# Editing a minibinder against a rose RNase H-like protein

The target is a putative ribonuclease H-like domain-containing protein from Rosa chinensis. Its binding site spans a largely hydrophobic helical face, bordered by charged residues, and the neighbouring strands and loops.

Target sequence: MGKIGAGGVIRSHDGSWVAGFYANLGSGSVLQSEAWGLLLGLKLAYDNQCSHLYVESDSETLINMVKNGVDEVHPLKTILNCCSFLQQKFLSFDIRHTYREVNVVADILSKDGLQAEAGVHVMLHPPPQVINSLLDDLCEFPRVRIVNSEV

The binder has 67 residues and meets this site mainly through its second and third helices.

Starting sequence: QSIFEAVFDEAFKKFVAELKETGPDNISELLEKFLDDVSDKLDSDDDEFFFELFEYLEKIEEAIQKQ

Predicted complex (target, then binder):
């Protein structure tokens, strides 16, 4: 069991910052950090009066558990039930997979969680460490990918 | 005090006691114990469950920061 952190960001439809968080969750599994990250993100969205929510996660396993449920003996059943109930509080809800490279802000925040004091840290304004990544996401800079094949 | 609040308050006192004893290195385990304890005693499909859960998550955060 290694150290786990979670991070998330809520942006309005135009890309503006609504709120973000990072959390030091102590020791645990990656899947635990993903489930807690979702619950904390949904709670933050609910607290900020979001009505229509599109959730993006780089965890296909988490997304499958949210969409399909888990059996009654699954160790994360209670957290996932809370997520499922909370998602019903939004006027519309969707969850989809995204790759980590488009979740750069959330990835930075999750790493900040590993270095923070224990618990959840909520931010109503974007912290300095994510400012450049927010601008990159909004501008959708073209990427040039050069692939070399070597033996 | 509602039955939901009473159950959550008891579980919260256990959380605080264990947090003081072990420190924050096991916080995910302590959180899961807290959540399992209340969900075993209450109907987690009830709106009052989630109202109390959100109130007590804030109390939990305050307790962690006092560590």
């Amino acid at each position: 069991m290694g150290k786990i952190g979670a991070g998330g960001v809520i942006r309005s439809h135009d890309g503006s910052w609504v709120a973000g968080f990072y959390a030091n969750l102590g020791s645990g599994s990656v899947l635990q950090s993903e489930a807690w990250g979702l619950l904390l993100g949904l709670k933050l969205a609910y607290d900020n009066q979001c009505s229509h929510l599109y959730v993006e996660s780089d965890s296909e396993t988490l997304i499958n558990m949210v969409k399909n449920g888990v059996d009654e003996v699954h160790p994360l059943k209670t957290i996932l039930n809370c997520c499922s109930f909370l998602q019903q509080k939004f006027l519309s809800f969707d969850i989809r997979h995204t790759y980590r490279e488009v979740n750069v802000v959330a990835d930075i925040l999750s790493k900040d969680g590993l270095q923070a004091e224990a618990g959840v840290h909520v931010m109503l304004h974007p912290p300095p460490q994510v400012i450049n990544s927010l601008l990159d996401d909004l501008c959708e800079f073209p990427r040039v990918r050069i692939v070399n094949s070597e033996v | 005090q509602s039955i939901f609040e009473a159950v959550f308050d008891e579980a919260f006192k256990k959380f605080v006691a264990e947090l003081k004893e072990t420190g924050p290195d096991n916080i995910s385990e302590l959180l899961e114990k807290f959540l399992d304890d209340v969900s075993d005693k209450l109907d987690s499909d009830d709106d009052e469950f989630f109202f109390e859960l959100f109130e007590y998550l804030e109390k939990i955060e305050e307790a962690i920061q006092k560590q």

All structures and binding outcomes here come from computation, not measurement. Each trial edits the incumbent, the best binder so far.

1. S44E changes a loop serine with no steady target contact, and F50E replaces a helix 3 ring lying against target C82 and F85. Compared with the incumbent, the pair produces much looser predicted binding. E44 hydrogen-bonds to target N81, while E50 keeps F85, loses C82 and forms a salt bridge with target K89. These polar gains probably cannot replace aromatic packing.

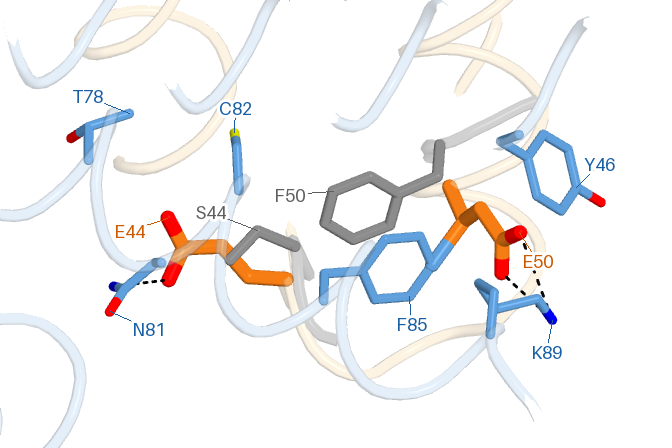
F50E and S44E near target N81, C82, F85 and K89, with old side chains gray, new ones orange and target residues blue. Throughout, dashed lines are the polar contacts of just the one model drawn; a bond that most other predictions lack is treated as absent in the text.

2. P24L and D25N alter the loop before helix 2, where P24 touches target A118 and D25 pairs with target K3. The edited binder is predicted to stick far worse than the incumbent. L24 still touches A118 and N25 retains a backbone hydrogen bond to target S27, but the salt bridge disappears. Losing that charge, or proline's rigidity, may be responsible.

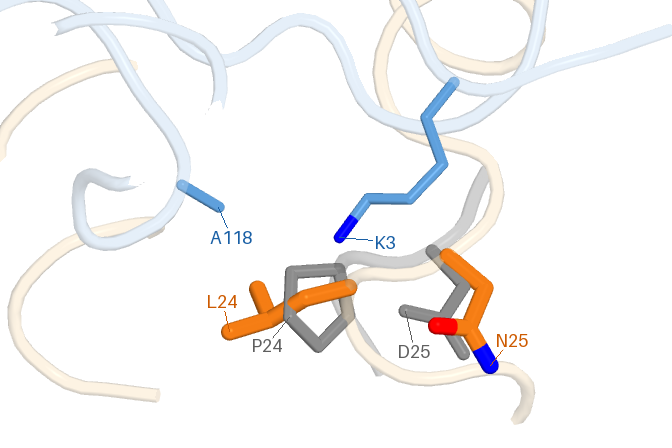
D25N and P24L beside target K3 and A118.

3. E32I replaces a helix 2 glutamate hydrogen-bonded to target Q32 and W36, while Q65K changes a helix 3 residue grazing target V120. With both installed, the target is expected to find a tighter partner, and both carry forward. I32 rests against Q32, binder S28 takes over hydrogen bonding to Q32 and W36, and binder E29 also bonds to Q32. This rearrangement may outweigh losses that include binder E58's salt bridge to target K43. K65 still only grazes V120.

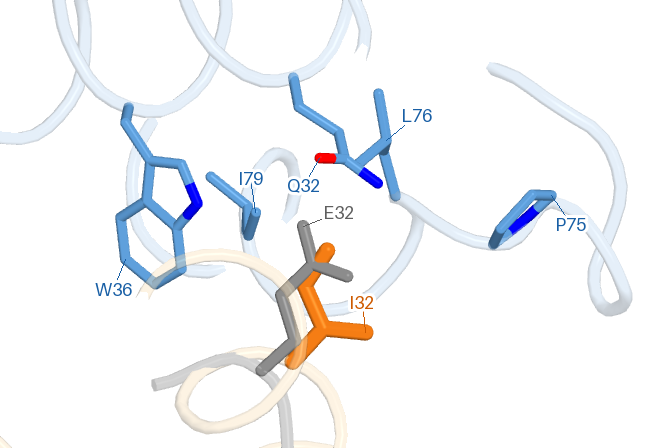
E32I among target Q32, W36 and I79.

4. L31K changes a helix 2 leucine resting on target W36, and D45Q a loop residue without steady contact. Together they produce tighter modelled binding and join the incumbent. K31 still lies against W36, plausibly using its long hydrocarbon stem, and Q45 has no steady partner. The benefit may be indirect: binder D47 gains a salt bridge to target K89, and binder L35 and F54 reach target I79 and L39, respectively.

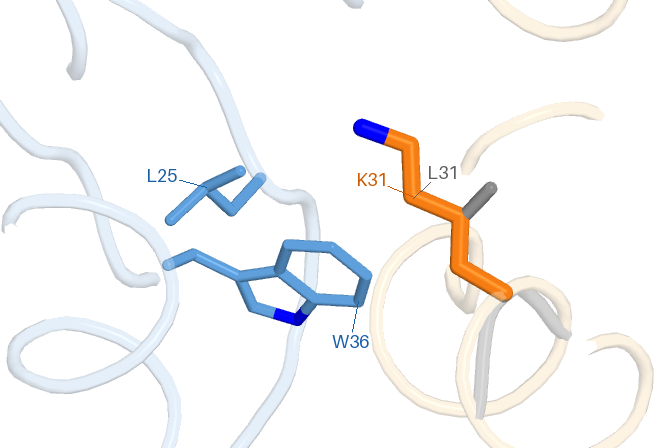
L31K beside target L25 and W36.

5. E29S shortens a helix 2 residue hydrogen-bonded to target Q32, and F50E replaces the ring against target N81, C82 and F85. This binder is predicted to hold far worse than the incumbent and cannot be placed reliably. The shared edit with trial 1 suggests that charge suits position 50 poorly.

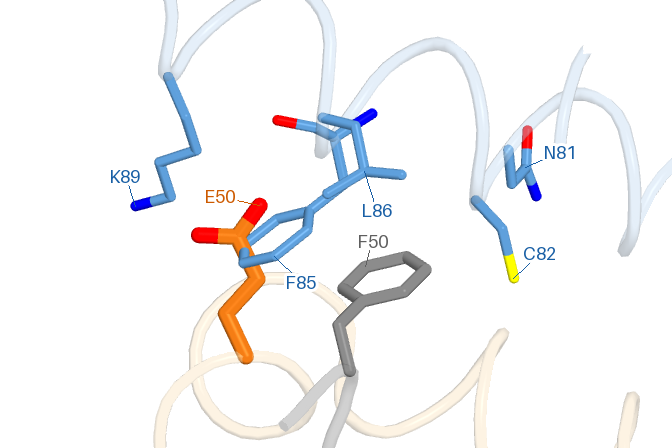
F50E overlaid on the earlier pose, near target N81, C82 and F85.

6. I32T changes the isoleucine now touching target Q32, W36 and I79, while D47W replaces the helix 3 aspartate contacting target F85 and K89. The target is expected to find this a much looser partner. Its placement is uncertain, but reduced hydrophobic surface and the missing negative charge are both plausible costs.

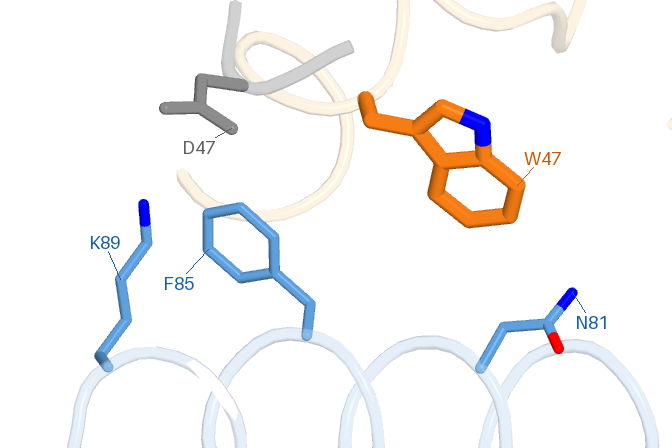
D47W overlaid on the earlier pose, near target F85 and K89.

7. I27W enlarges a helix 2 residue touching target L25 and A118, and E61V removes a helix 3 glutamate hydrogen-bonded to target V120's backbone. Relative to the incumbent, they produce much weaker computed binding. No dependable arrangement emerges. Tryptophan may crowd the site, and valine's side chain cannot form hydrogen bonds.

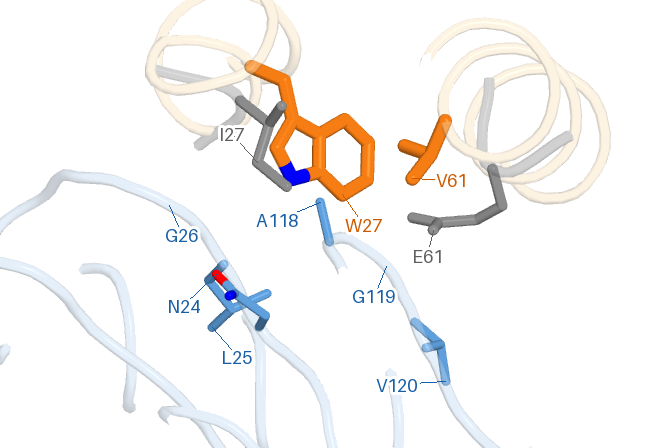
I27W and E61V near target L25, A118 and V120.

8. A11L changes a helix 1 residue with no steady target contact, and F50H swaps the ring against target N81, C82 and F85. The resulting binder is predicted to stick far worse than the incumbent. Its contacts are unresolved, though histidine may be too polar for this patch.

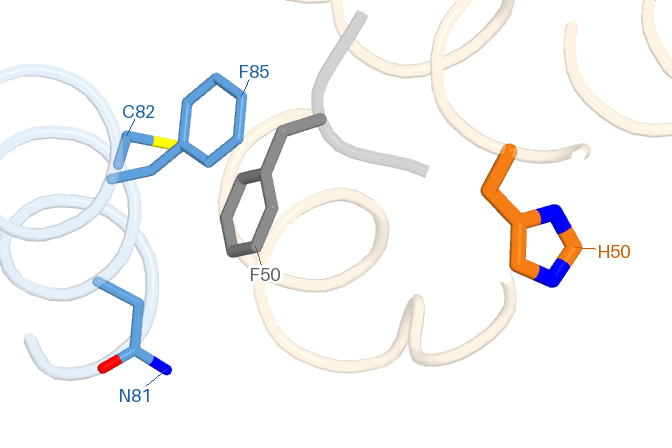
F50H overlaid on the earlier pose, beside target N81, C82 and F85.

9. E58G removes a helix 3 negative charge near the target's own D47, and E61V replaces the glutamate bonded to target V120. The target is expected to find a much looser partner, with no trustworthy placement. Any relief from repulsion may be outweighed by glycine destabilizing the helix or by the missing hydrogen bond.

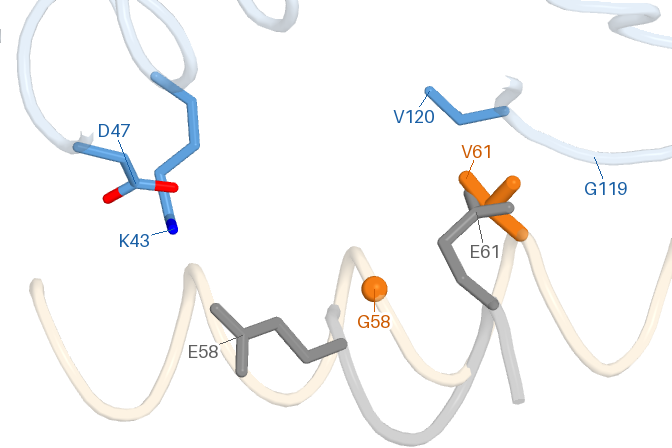
E61V and E58G near target K43, D47 and V120.

10. S28R replaces the helix 2 serine bonded to target Q32, W36 and the L25 backbone, while F50M removes the ring against target C82 and F85. The pair produces much looser predicted binding than the incumbent. The geometry is uncertain, but arginine may not fit serine's space, and methionine lacks a flat packing face.

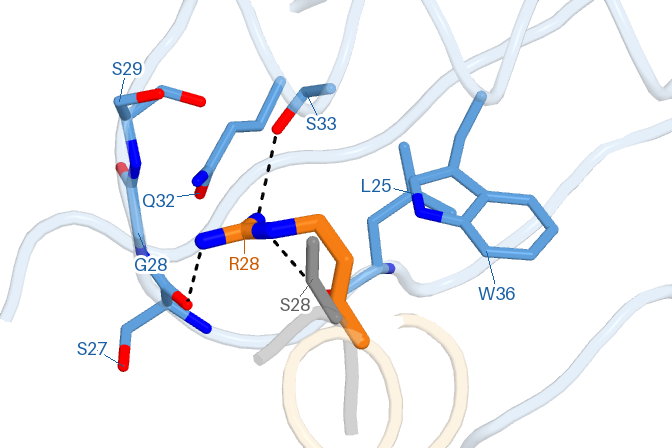
S28R among target L25, Q32 and W36.

11. F50L and F54W change neighbouring helix 3 rings that both touch target C82 and F85, with F54 also reaching L39, K43 and L86. This binder is modelled to stick far worse than the incumbent. L50 shifts to target T78 and N81, W54 meets target W36, L39, L40 and K43, and binder S28 loses its hydrogen bond to W36. Redistributing bulk seems to pull both positions away from C82 and F85.

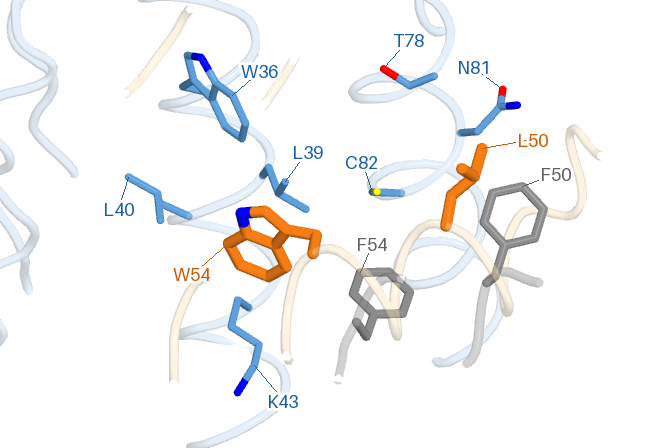
F54W and F50L near target W36, L39, T78 and N81, with the old binder overlaid on the new pose.

12. I27A trims the side chain touching target L25 and A118, and S28D replaces the serine bonded to target Q32 and W36. The target is predicted to find this a much weaker partner. No clear binding mode appears. Alanine may leave a gap, and aspartate may be costly to bury.

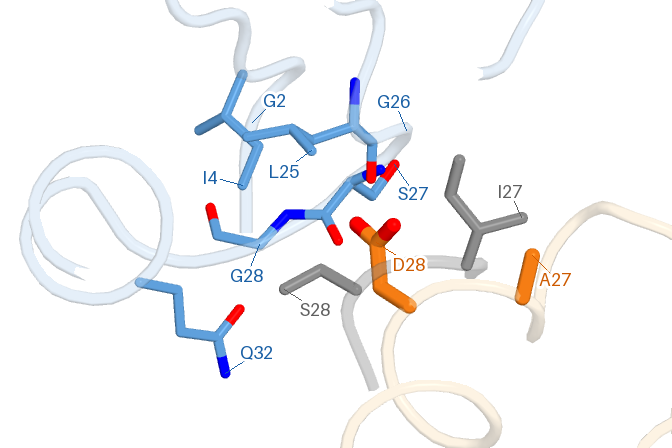
S28D and I27A overlaid on the earlier pose, near target L25, S27 and Q32.

13. S28E changes that same serine, and D47V removes the binder aspartate paired with target K89. Compared with the incumbent, they produce much looser computed binding. Contacts cannot be assigned, but position 28 may need a small neutral residue, and valine cannot form a salt bridge.

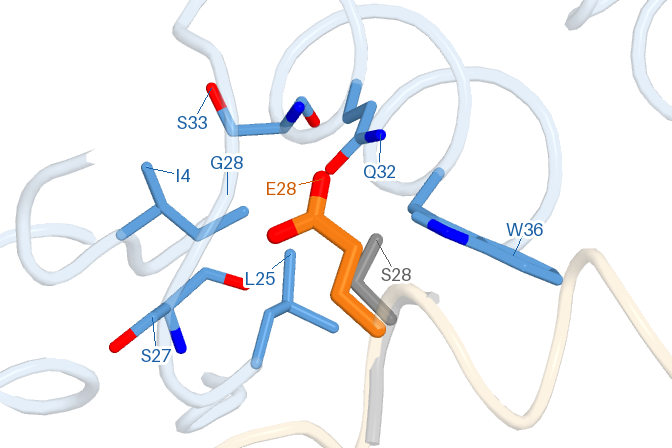
S28E overlaid on the earlier pose, near target L25, Q32 and W36.

14. D25K and E61R reverse the charges of residues contacting target K3 and V120, respectively. The binder bearing them is predicted to stick far worse than the incumbent and has no reliable position. K25 plausibly repels K3, while arginine may disrupt the bond to V120's backbone.

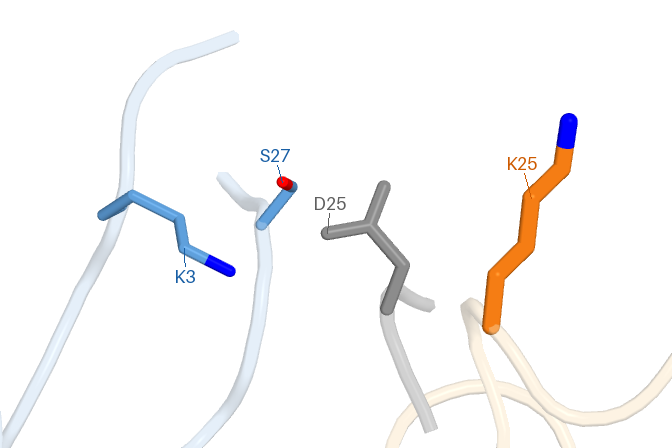
D25K overlaid on the earlier pose, beside target K3 and S27.

15. I27F enlarges the residue against target L25 and A118, and F50H changes the ring against target C82 and F85. The target is expected to find a much looser partner. With the arrangement unresolved, crowding at 27 and polarity at 50 both remain possible causes.

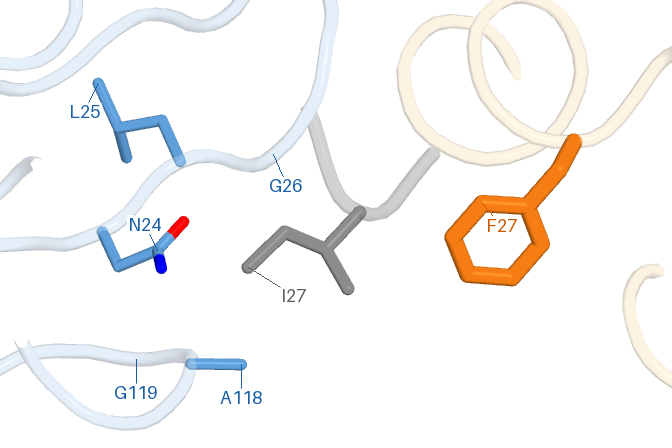
I27F overlaid on the earlier pose, near target L25 and A118.

16. A11L enlarges the helix 1 alanine, which lacks steady target contact, and D47E lengthens the binder aspartate touching target F85 and K89. They produce tighter predicted binding, and both enter the incumbent. E47 keeps the packing and salt bridge, L11 has no steady target partner, and binder Q45 gains a hydrogen bond to target N81. Extra reach or better internal packing may help. In hindsight, F50H looks the likelier cause in trial 8.

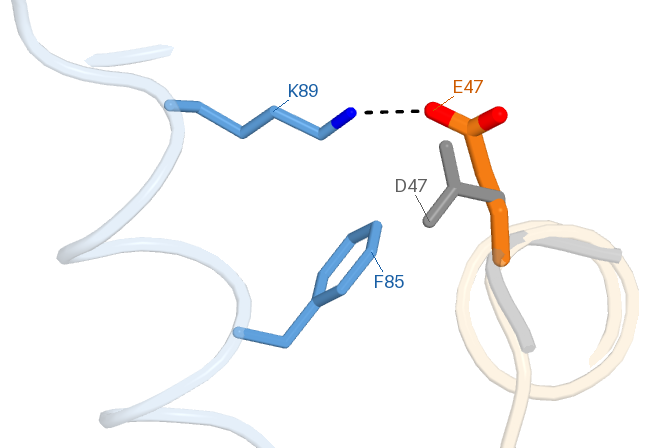
D47E beside target F85 and K89.

17. Q1M changes the binder's first residue, which has no steady contact, and D36N neutralizes a helix 2 residue skimming target P75 and T78. This binder is predicted to stick far worse than the incumbent and cannot be positioned with confidence. The contacts do not explain why.

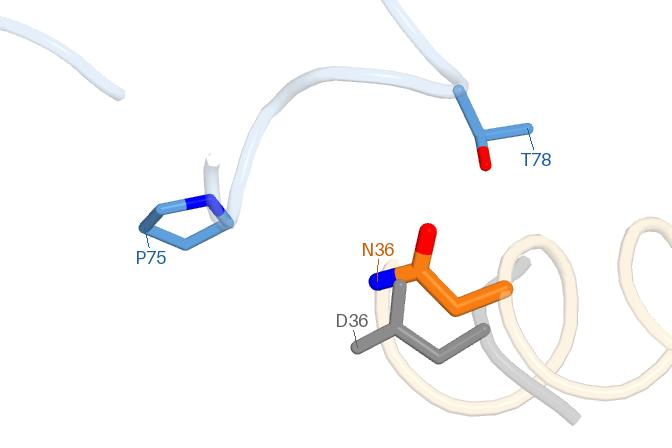
D36N overlaid on the earlier pose, near target P75 and T78.

18. I27F replaces the isoleucine against target L25 and A118, and D36N the aspartate brushing target P75 and T78. The target is expected to find a much looser partner, again without a dependable placement. The ring may be too bulky, but each edit has appeared in another unfavorable pair, so neither can be singled out.

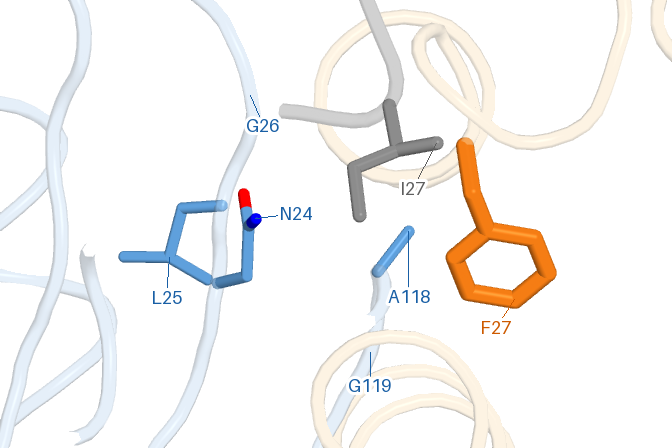
I27F overlaid on the earlier pose, beside target L25, G26 and A118.

The best design comes from trial 16 and carries A11L, L31K, E32I, D45Q, D47E and Q65K. It is predicted to bind far better than the start, with a confidently modelled interface.

Final sequence: QSIFEAVFDELFKKFVAELKETGPDNISELKIKFLDDVSDKLDSQDEEFFFELFEYLEKIEEAIKKQ

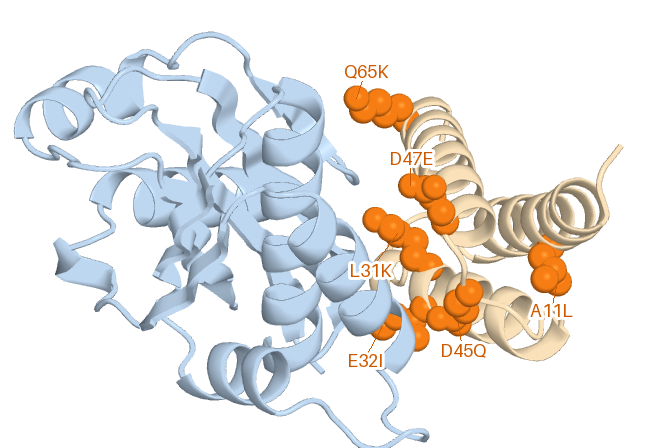
The final complex, with the target pale blue, the binder pale orange and side chains that differ from the start as orange spheres.

What does this target want? Since edits come in pairs, individual preferences remain inferences. The predictions favor phenylalanines at binder positions 50 and 54 against target C82 and F85, and aliphatic residues at 32 and 35 against target W36 and I79, with lysine accommodated at 31. Beside the target's strands, they favor a medium-sized hydrophobe at binder position 27 and a small hydrogen-bonding serine at 28.

Around that core, they favor acidic binder residues at 25 and 47, facing target K3 and K89, and glutamate at 61 for target V120's backbone. They argue against removing or reversing those charges, resizing 27, adding bulk or charge at 28, or trading away the phenylalanine at 50, even for another hydrophobic side chain.